Fitting a nanobody to a Fusarium Kp4 domain protein

How does a binder grip a surface where oily rings sit among amides and charges? It has to cover the rings without leaving their polar neighbours cut off from hydrogen-bond partners. That is the problem at this site on a killer toxin Kp4 domain-containing protein from Fusarium. All structures and outcomes here are model predictions, not laboratory measurements.

The target sequence is: MQITTIVATALLAAGQAVAGINCKGSSQCAGGINGAYLSSLVNLAQYVDPNRWYKNGEHIVCADRLCAFLQNTGGMPGSSIRPLLRELENHGCNKCGSIPVFFPDDNDEKSHGILTANYVLNPKCSWAVC

The starting nanobody is: QVQLVESGGGLVQAGGSLRLSCAASGLIFSDYWMGWFRQAPGKEREFVAAISIGGIPNYADSVKGRFTISRDNSKNTQYLQMNSLKPEDTAVYYCAAFRPFTSRGSRPRMYWGQGTQVTVSS

A model of the two together, with the target as the first chain:
Amino acid sequence: MQITTIVATALLAAGQAVAGINCKGSSQCAGGINGAYLSSLVNLAQYVDPNRWYKNGEHIVCADRLCAFLQNTGGMPGSSIRPLLRELENHGCNKCGSIPVFFPDDNDEKSHGILTANYVLNPKCSWAVC
Amino acid sequence: QVQLVESGGGLVQAGGSLRLSCAASGLIFSDYWMGWFRQAPGKEREFVAAISIGGIPNYADSVKGRFTISRDNSKNTQYLQMNSLKPEDTAVYYCAAFRPFTSRGSRPRMYWGQGTQVTVSS
């Protein structure tokens, strides 16, 4: 005798924007990213060149269709990428999320911008630093 | 109190050169990336060049091969040598100092100078 229980496991972004961190992203974050998690990006980010300056929209690290990139910033050095991604992971984000680049002292995203991990249709690299 | 003071701006003919300086005080200079940004009238501020704590330069594509950023930690000063200047290089140039967020818990800081005008005439 089979009893099939269908549990809808739509985990909504439960993270509050405490200090400006959130776990929101594209509707494709749940179903459009296969086998990659924020922890995948944190691991790949150990190979980011700390002396490189990244600009907005530039794909920094990608795993499957999950990429990290900057938005609304003046740019950020490579040395900040993994620490910011790790803070995003420590907040409890699973795949997608955003963190102010001056976290934790200045969380005004409008003034300083964010580092985001999100779904991208055409990642610039595959399971690597881009 | 952190201060960044730019100097060396001015009027120059196309094809000419200028050297910008930025003297920093009130910070531990060797802990900071140094950089230059510029803003032309009616445009957003844009990245020009940055030099890492370890002295590795980065340039915007529009200035590669023409501009050279450098730093002298003994003088708490960074420099931007601008060669082969073009009218589109006309802007207010801002010195920036940036301390990155690190896993040691360093808190990011960004400081700006007041800017120096560079005008390149045809």

Numbering is sequential along each chain, not by an antibody scheme. The nanobody's binding loops CDR1 and CDR2 gather around target Asn51 to Trp53, while CDR3 extends to a helix and the loop bearing target Phe102. Each step makes one change to the incumbent, the best design so far.

What does W33L do in CDR1, where the tryptophan lies against target Asn51, Trp53 and Pro77? It is predicted to weaken binding sharply, leaving no reliable placement for the nanobody. Leucine probably cannot fill the space of the broad indole ring.

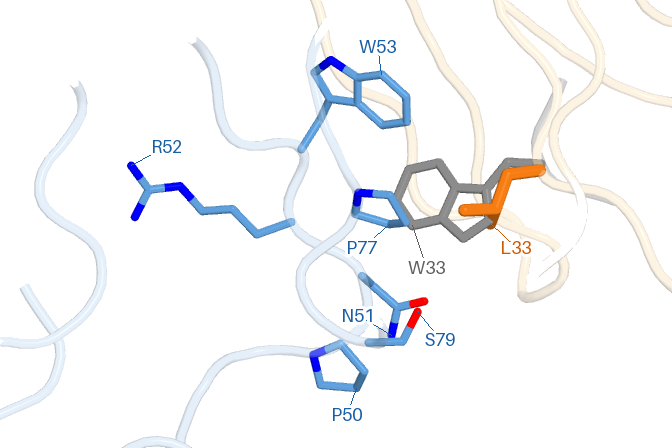
W33L overlaid on the earlier pose near target Asn51, Trp53 and Pro77, with the old side chain gray, the new one orange and target residues blue. Throughout, dashed lines are the polar contacts of just the one model drawn; the text follows the consensus of the predictions, so the two can differ.

How about P108V, at a CDR3 proline resting on target Phe102? This is predicted to strengthen binding, and the variant becomes the incumbent. Valine keeps that contact and adds a backbone hydrogen bond to target Asp105, perhaps because replacing proline frees the backbone and supplies an amide hydrogen.

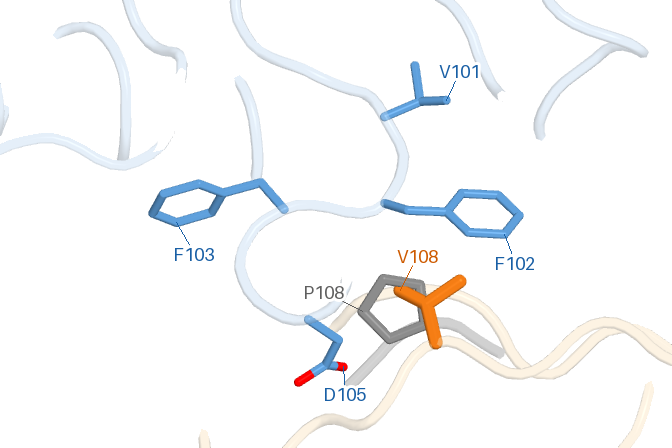
P108V beside target Phe102 and Asp105.

Can another aromatic ring, through W33F, cover target Asn51, Trp53 and Pro77? Predicted binding is far weaker, and the pose becomes uncertain. Taken with the leucine result, this suggests that tryptophan's size and shape matter beyond aromaticity.

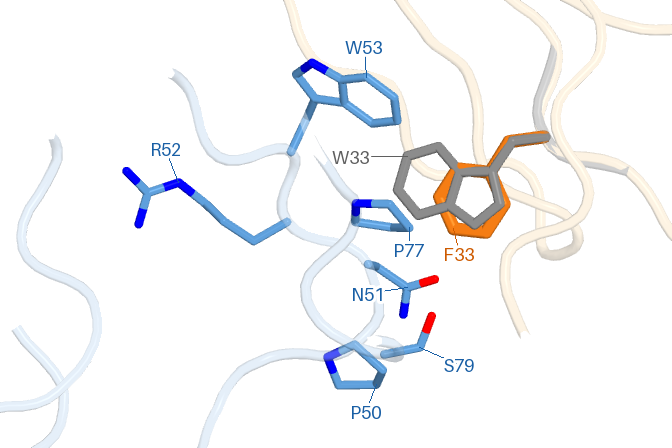
W33F overlaid on the earlier pose near target Asn51, Trp53 and Pro77.

What happens with T102W, where a CDR3 threonine only grazes target Pro83? The change is predicted to weaken binding. Tryptophan does settle against Pro83, so the contacts alone do not explain the loss.

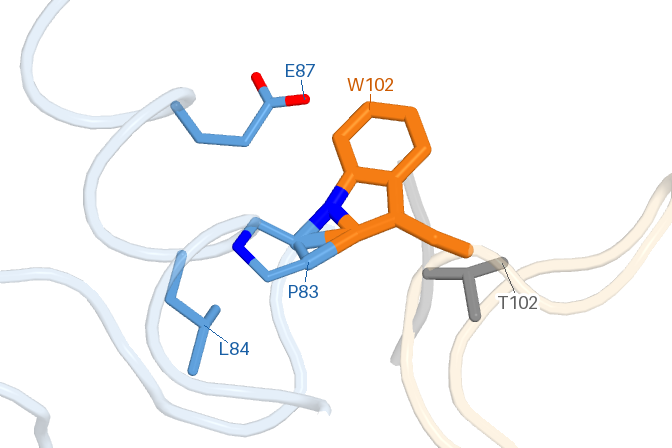
T102W beside target Pro83, Leu84 and Glu87.

Does S106N matter, at a CDR3 serine with no lasting target contact? Predicted binding is essentially unchanged, and the incumbent stays. Asparagine finds no partner either, which may be why, although binder Trp33 now touches target Arg52.

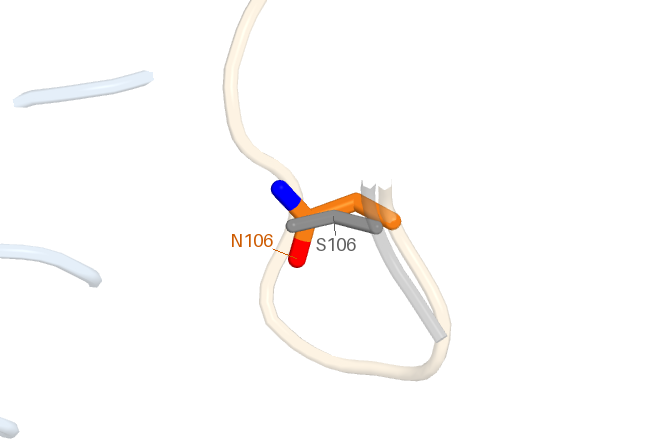
S106N, with no target residue near enough to draw.

What of N58Y in CDR2, whose asparagine hydrogen-bonds to the backbone of target Asn51 and Trp53 and leans on Arg52 and Trp53? Binding is predicted to weaken greatly, and no convincing complex emerges. Tyrosine is probably too bulky and cannot reproduce the small amide's hydrogen bonds.

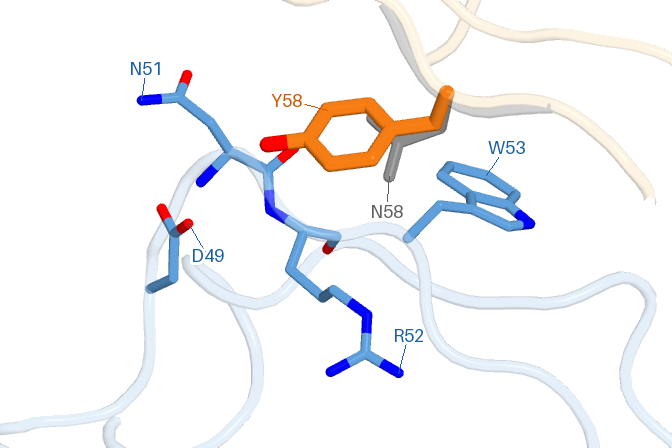
N58Y overlaid on the earlier pose near target Asn51, Arg52 and Trp53.

How does V108K fare, given that the valine touches target Phe102 and bonds through its backbone to Asp105? It is predicted to weaken binding severely, with no dependable pose. Despite the nearby acid, a long charged chain seems a poor partner for the phenyl ring.

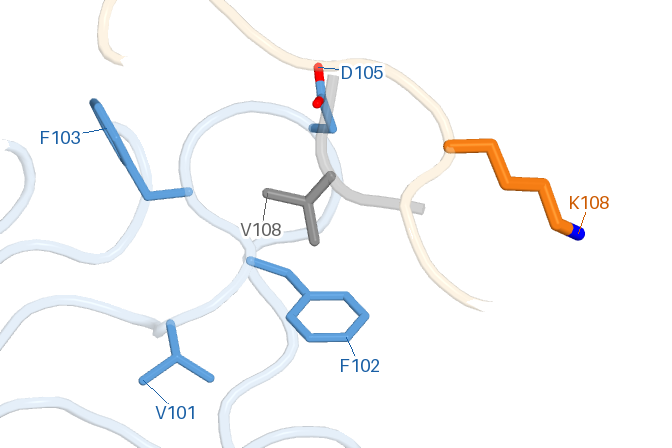
V108K overlaid on the earlier pose near target Phe102 and Asp105.

What follows from S52D, where the CDR2 serine touches and hydrogen-bonds to target Asn51? Modelled binding drops steeply, and the nanobody's position is unresolved. Aspartate cannot donate a hydrogen bond as the hydroxyl can, and may bury a charge in a tight space.

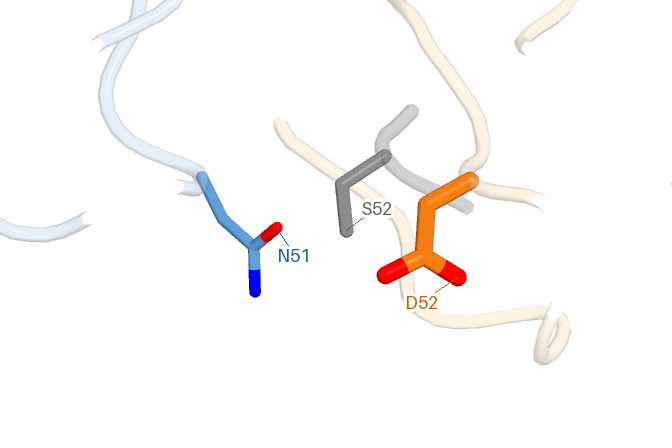
S52D beside target Asn51.

And F98T, at a CDR3 ring touching target Trp53, Met76, Pro77 and Phe102? This change is predicted to strengthen binding and joins Val108 in the incumbent. Threonine keeps only Trp53 and Pro77, but binder Arg104 gains a salt bridge to target Glu87, and binder Trp33 reaches target Arg52. The smaller residue may let the loops seat better.

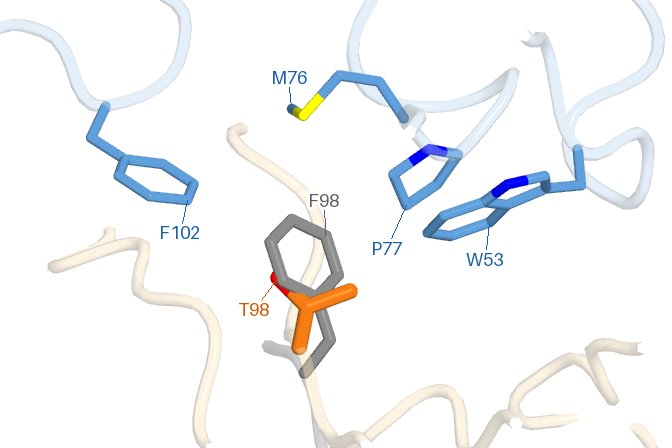
F98T among target Trp53, Met76, Pro77 and Phe102.

With Thr98 in place, how does S52D affect the serine's hydrogen bond to target Asn51? Again the prediction is much weaker binding, without a trustworthy pose. The mismatch appears to be local to CDR2.

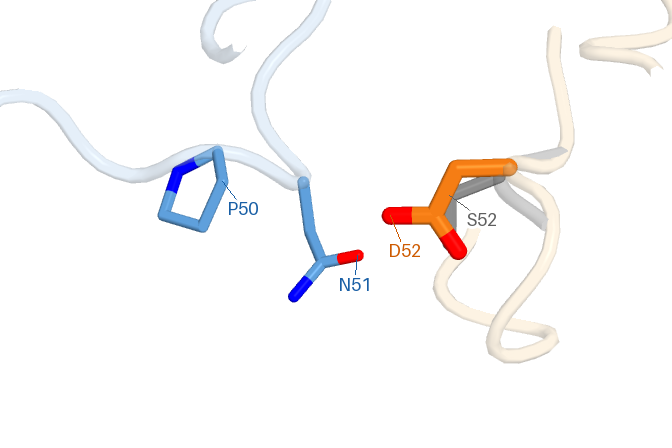
S52D overlaid on the earlier pose near target Pro50 and Asn51.

What does I56L do, where the CDR2 isoleucine rests against target Asn51? It is predicted to weaken binding markedly, and the model cannot place the nanobody with confidence. The two residues are isomers, so the position of the branch probably matters.

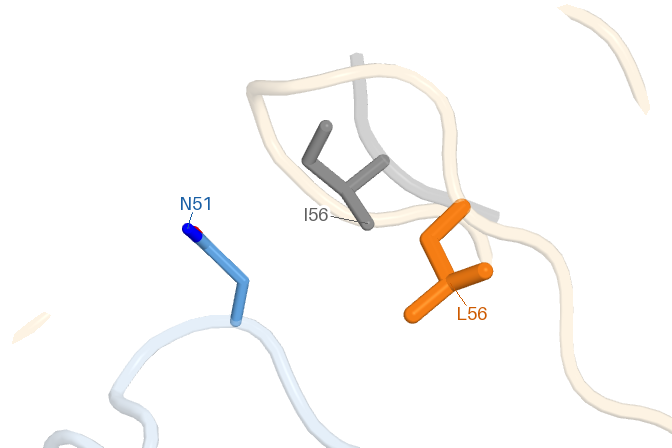
I56L beside target Asn51.

Would I56E, bringing a polar group to that same contact, suit target Asn51? Predicted binding is far weaker, again with no settled arrangement. Glutamate could in principle bond to the amide, but isoleucine's close fit seems to count for more.

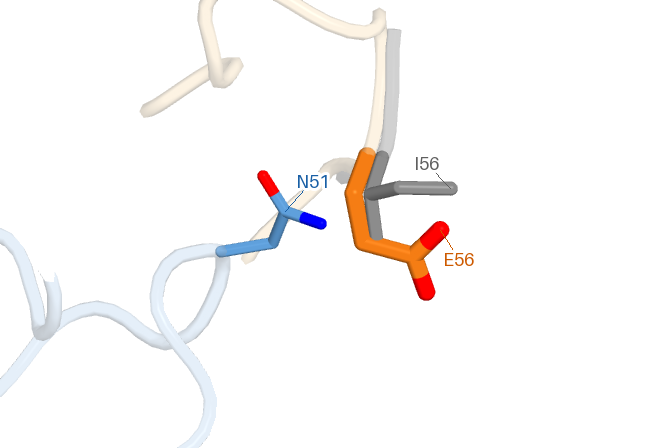
I56E beside target Asn51.

What about R107G in CDR3, where the arginine now makes a backbone hydrogen bond to target Asp105? The model predicts weaker binding. That bond survives, but binder Arg104 loses its salt bridge to target Glu87, and binder Phe101 trades target Phe103 for Ser80. Glycine may loosen the loop that positions them.

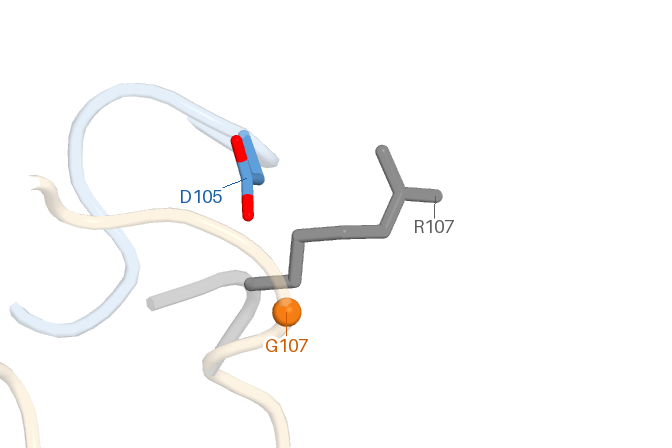
R107G beside target Asp105.

How does I56P alter the isoleucine's contact with target Asn51? It is predicted to weaken binding greatly. Proline gains a backbone hydrogen bond to Asn51, yet binder Trp33 loses target Asn51 and Arg52, and binder Ala50 moves from target Trp53 to Asn51. The interface seems to slip into a poorer fit.

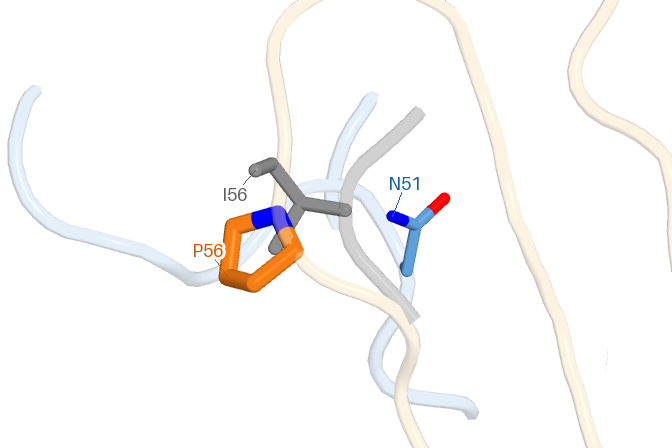
I56P beside target Asn51, with the old binder overlaid on the new pose.

What comes of P100G, at a CDR3 proline lying against target Pro77? Computed binding falls a long way, and no clear pose remains. Glycine removes both a packing surface and a backbone restraint, and either could be responsible.

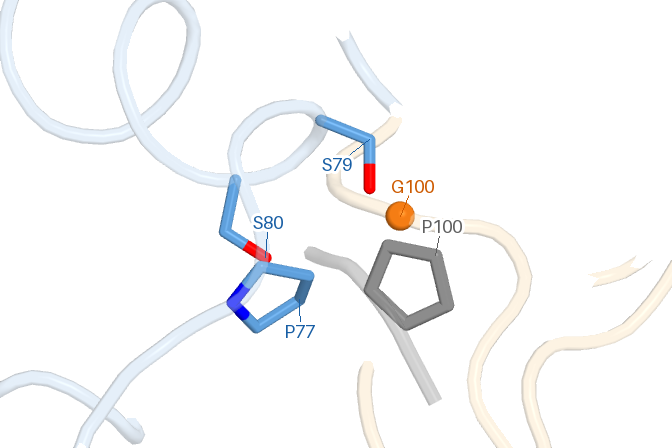
P100G near target Pro77, Ser79 and Ser80.

Does S103G matter, where the CDR3 serine has no stable target partner? It is predicted to strengthen binding greatly and enters the incumbent. Glycine makes no steady contact either. Binder Phe101 gains packing against target Ser80, while binder Pro100, Arg104 and Met110 each lose some packing. These shifts do not explain the gain, though glycine may permit a more comfortable turn.

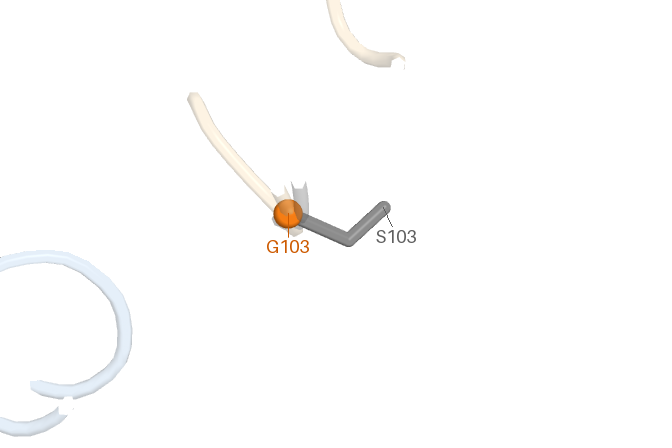
S103G, with no target residue near enough to draw.

What does R109Q change, given that this CDR3 arginine now just brushes target Phe102? Binding is predicted to weaken sharply. Glutamine holds no lasting contact, and amid other shifts binder Phe101 loses its packing against target Ser80 and binder Met110 leaves target Trp53. Arginine may contribute through loop shape or charge.

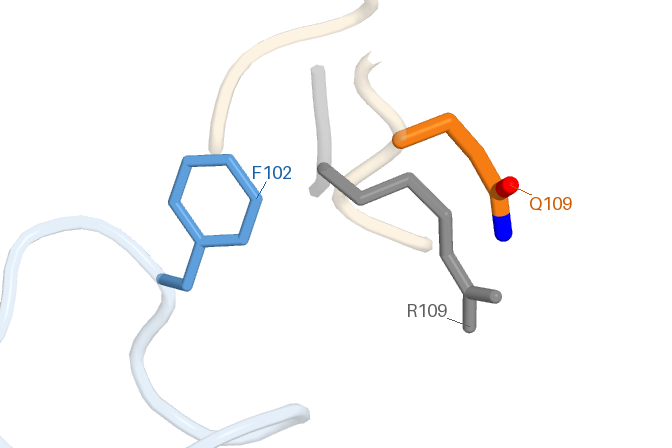
R109Q beside target Phe102.

How does F101R play out, where the CDR3 ring spans target Ser80, Pro83, Leu84, Glu87 and Phe103? Much weaker binding is predicted. Arginine keeps the position's backbone hydrogen bond to Ser80 and adds a bond to the backbone of Phe103, but no longer packs against Glu87 or Phe103. A flat nonpolar ring probably suits this patch better.

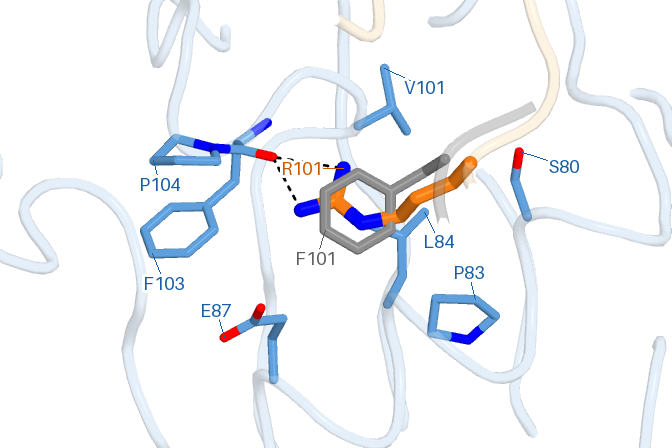
F101R among target Ser80, Pro83, Leu84, Glu87 and Phe103.

The best design overall carries P108V, F98T and S103G. It has a confidently modelled interface and is predicted to bind far more strongly than the starting nanobody.

Its sequence is: QVQLVESGGGLVQAGGSLRLSCAASGLIFSDYWMGWFRQAPGKEREFVAAISIGGIPNYADSVKGRFTISRDNSKNTQYLQMNSLKPEDTAVYYCAATRPFTGRGSRVRMYWGQGTQVTVSS

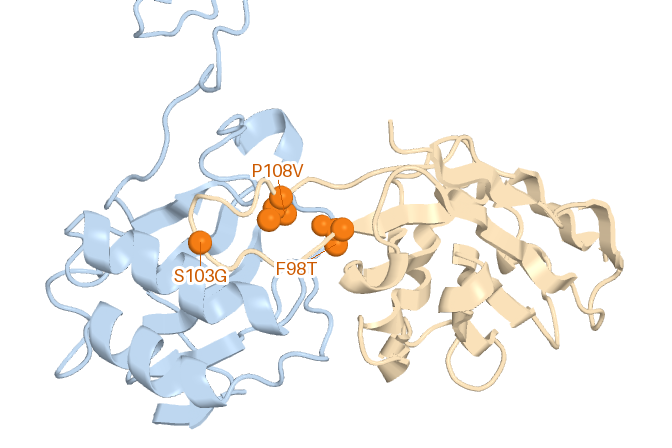
The final complex, with the target pale blue, the binder pale orange and side chains that differ from the start as orange spheres.

Around target Asn51 to Trp53, the predictions favor a precise fit from the binder: a broad indole at 33, a small hydroxyl at 52, isoleucine's branched shape at 56 and a compact amide at 58 that bonds to the target backbone. Framework residues Phe37 and Phe47 add packing, though neither is varied here.

In CDR3, they favor phenylalanine at 101 against the target helix, valine at 108 against target Phe102, and the smaller threonine at 98, with binder Arg104 pairing with target Glu87. They also prefer proline at 100, glycine at 103 and arginines at 107 and 109, possibly for loop shape. They argue against shrinking the ring at 33, adding bulk at 58 or 102, and putting charge at 52, 56, 101 or 108, even when a polar partner lies close by.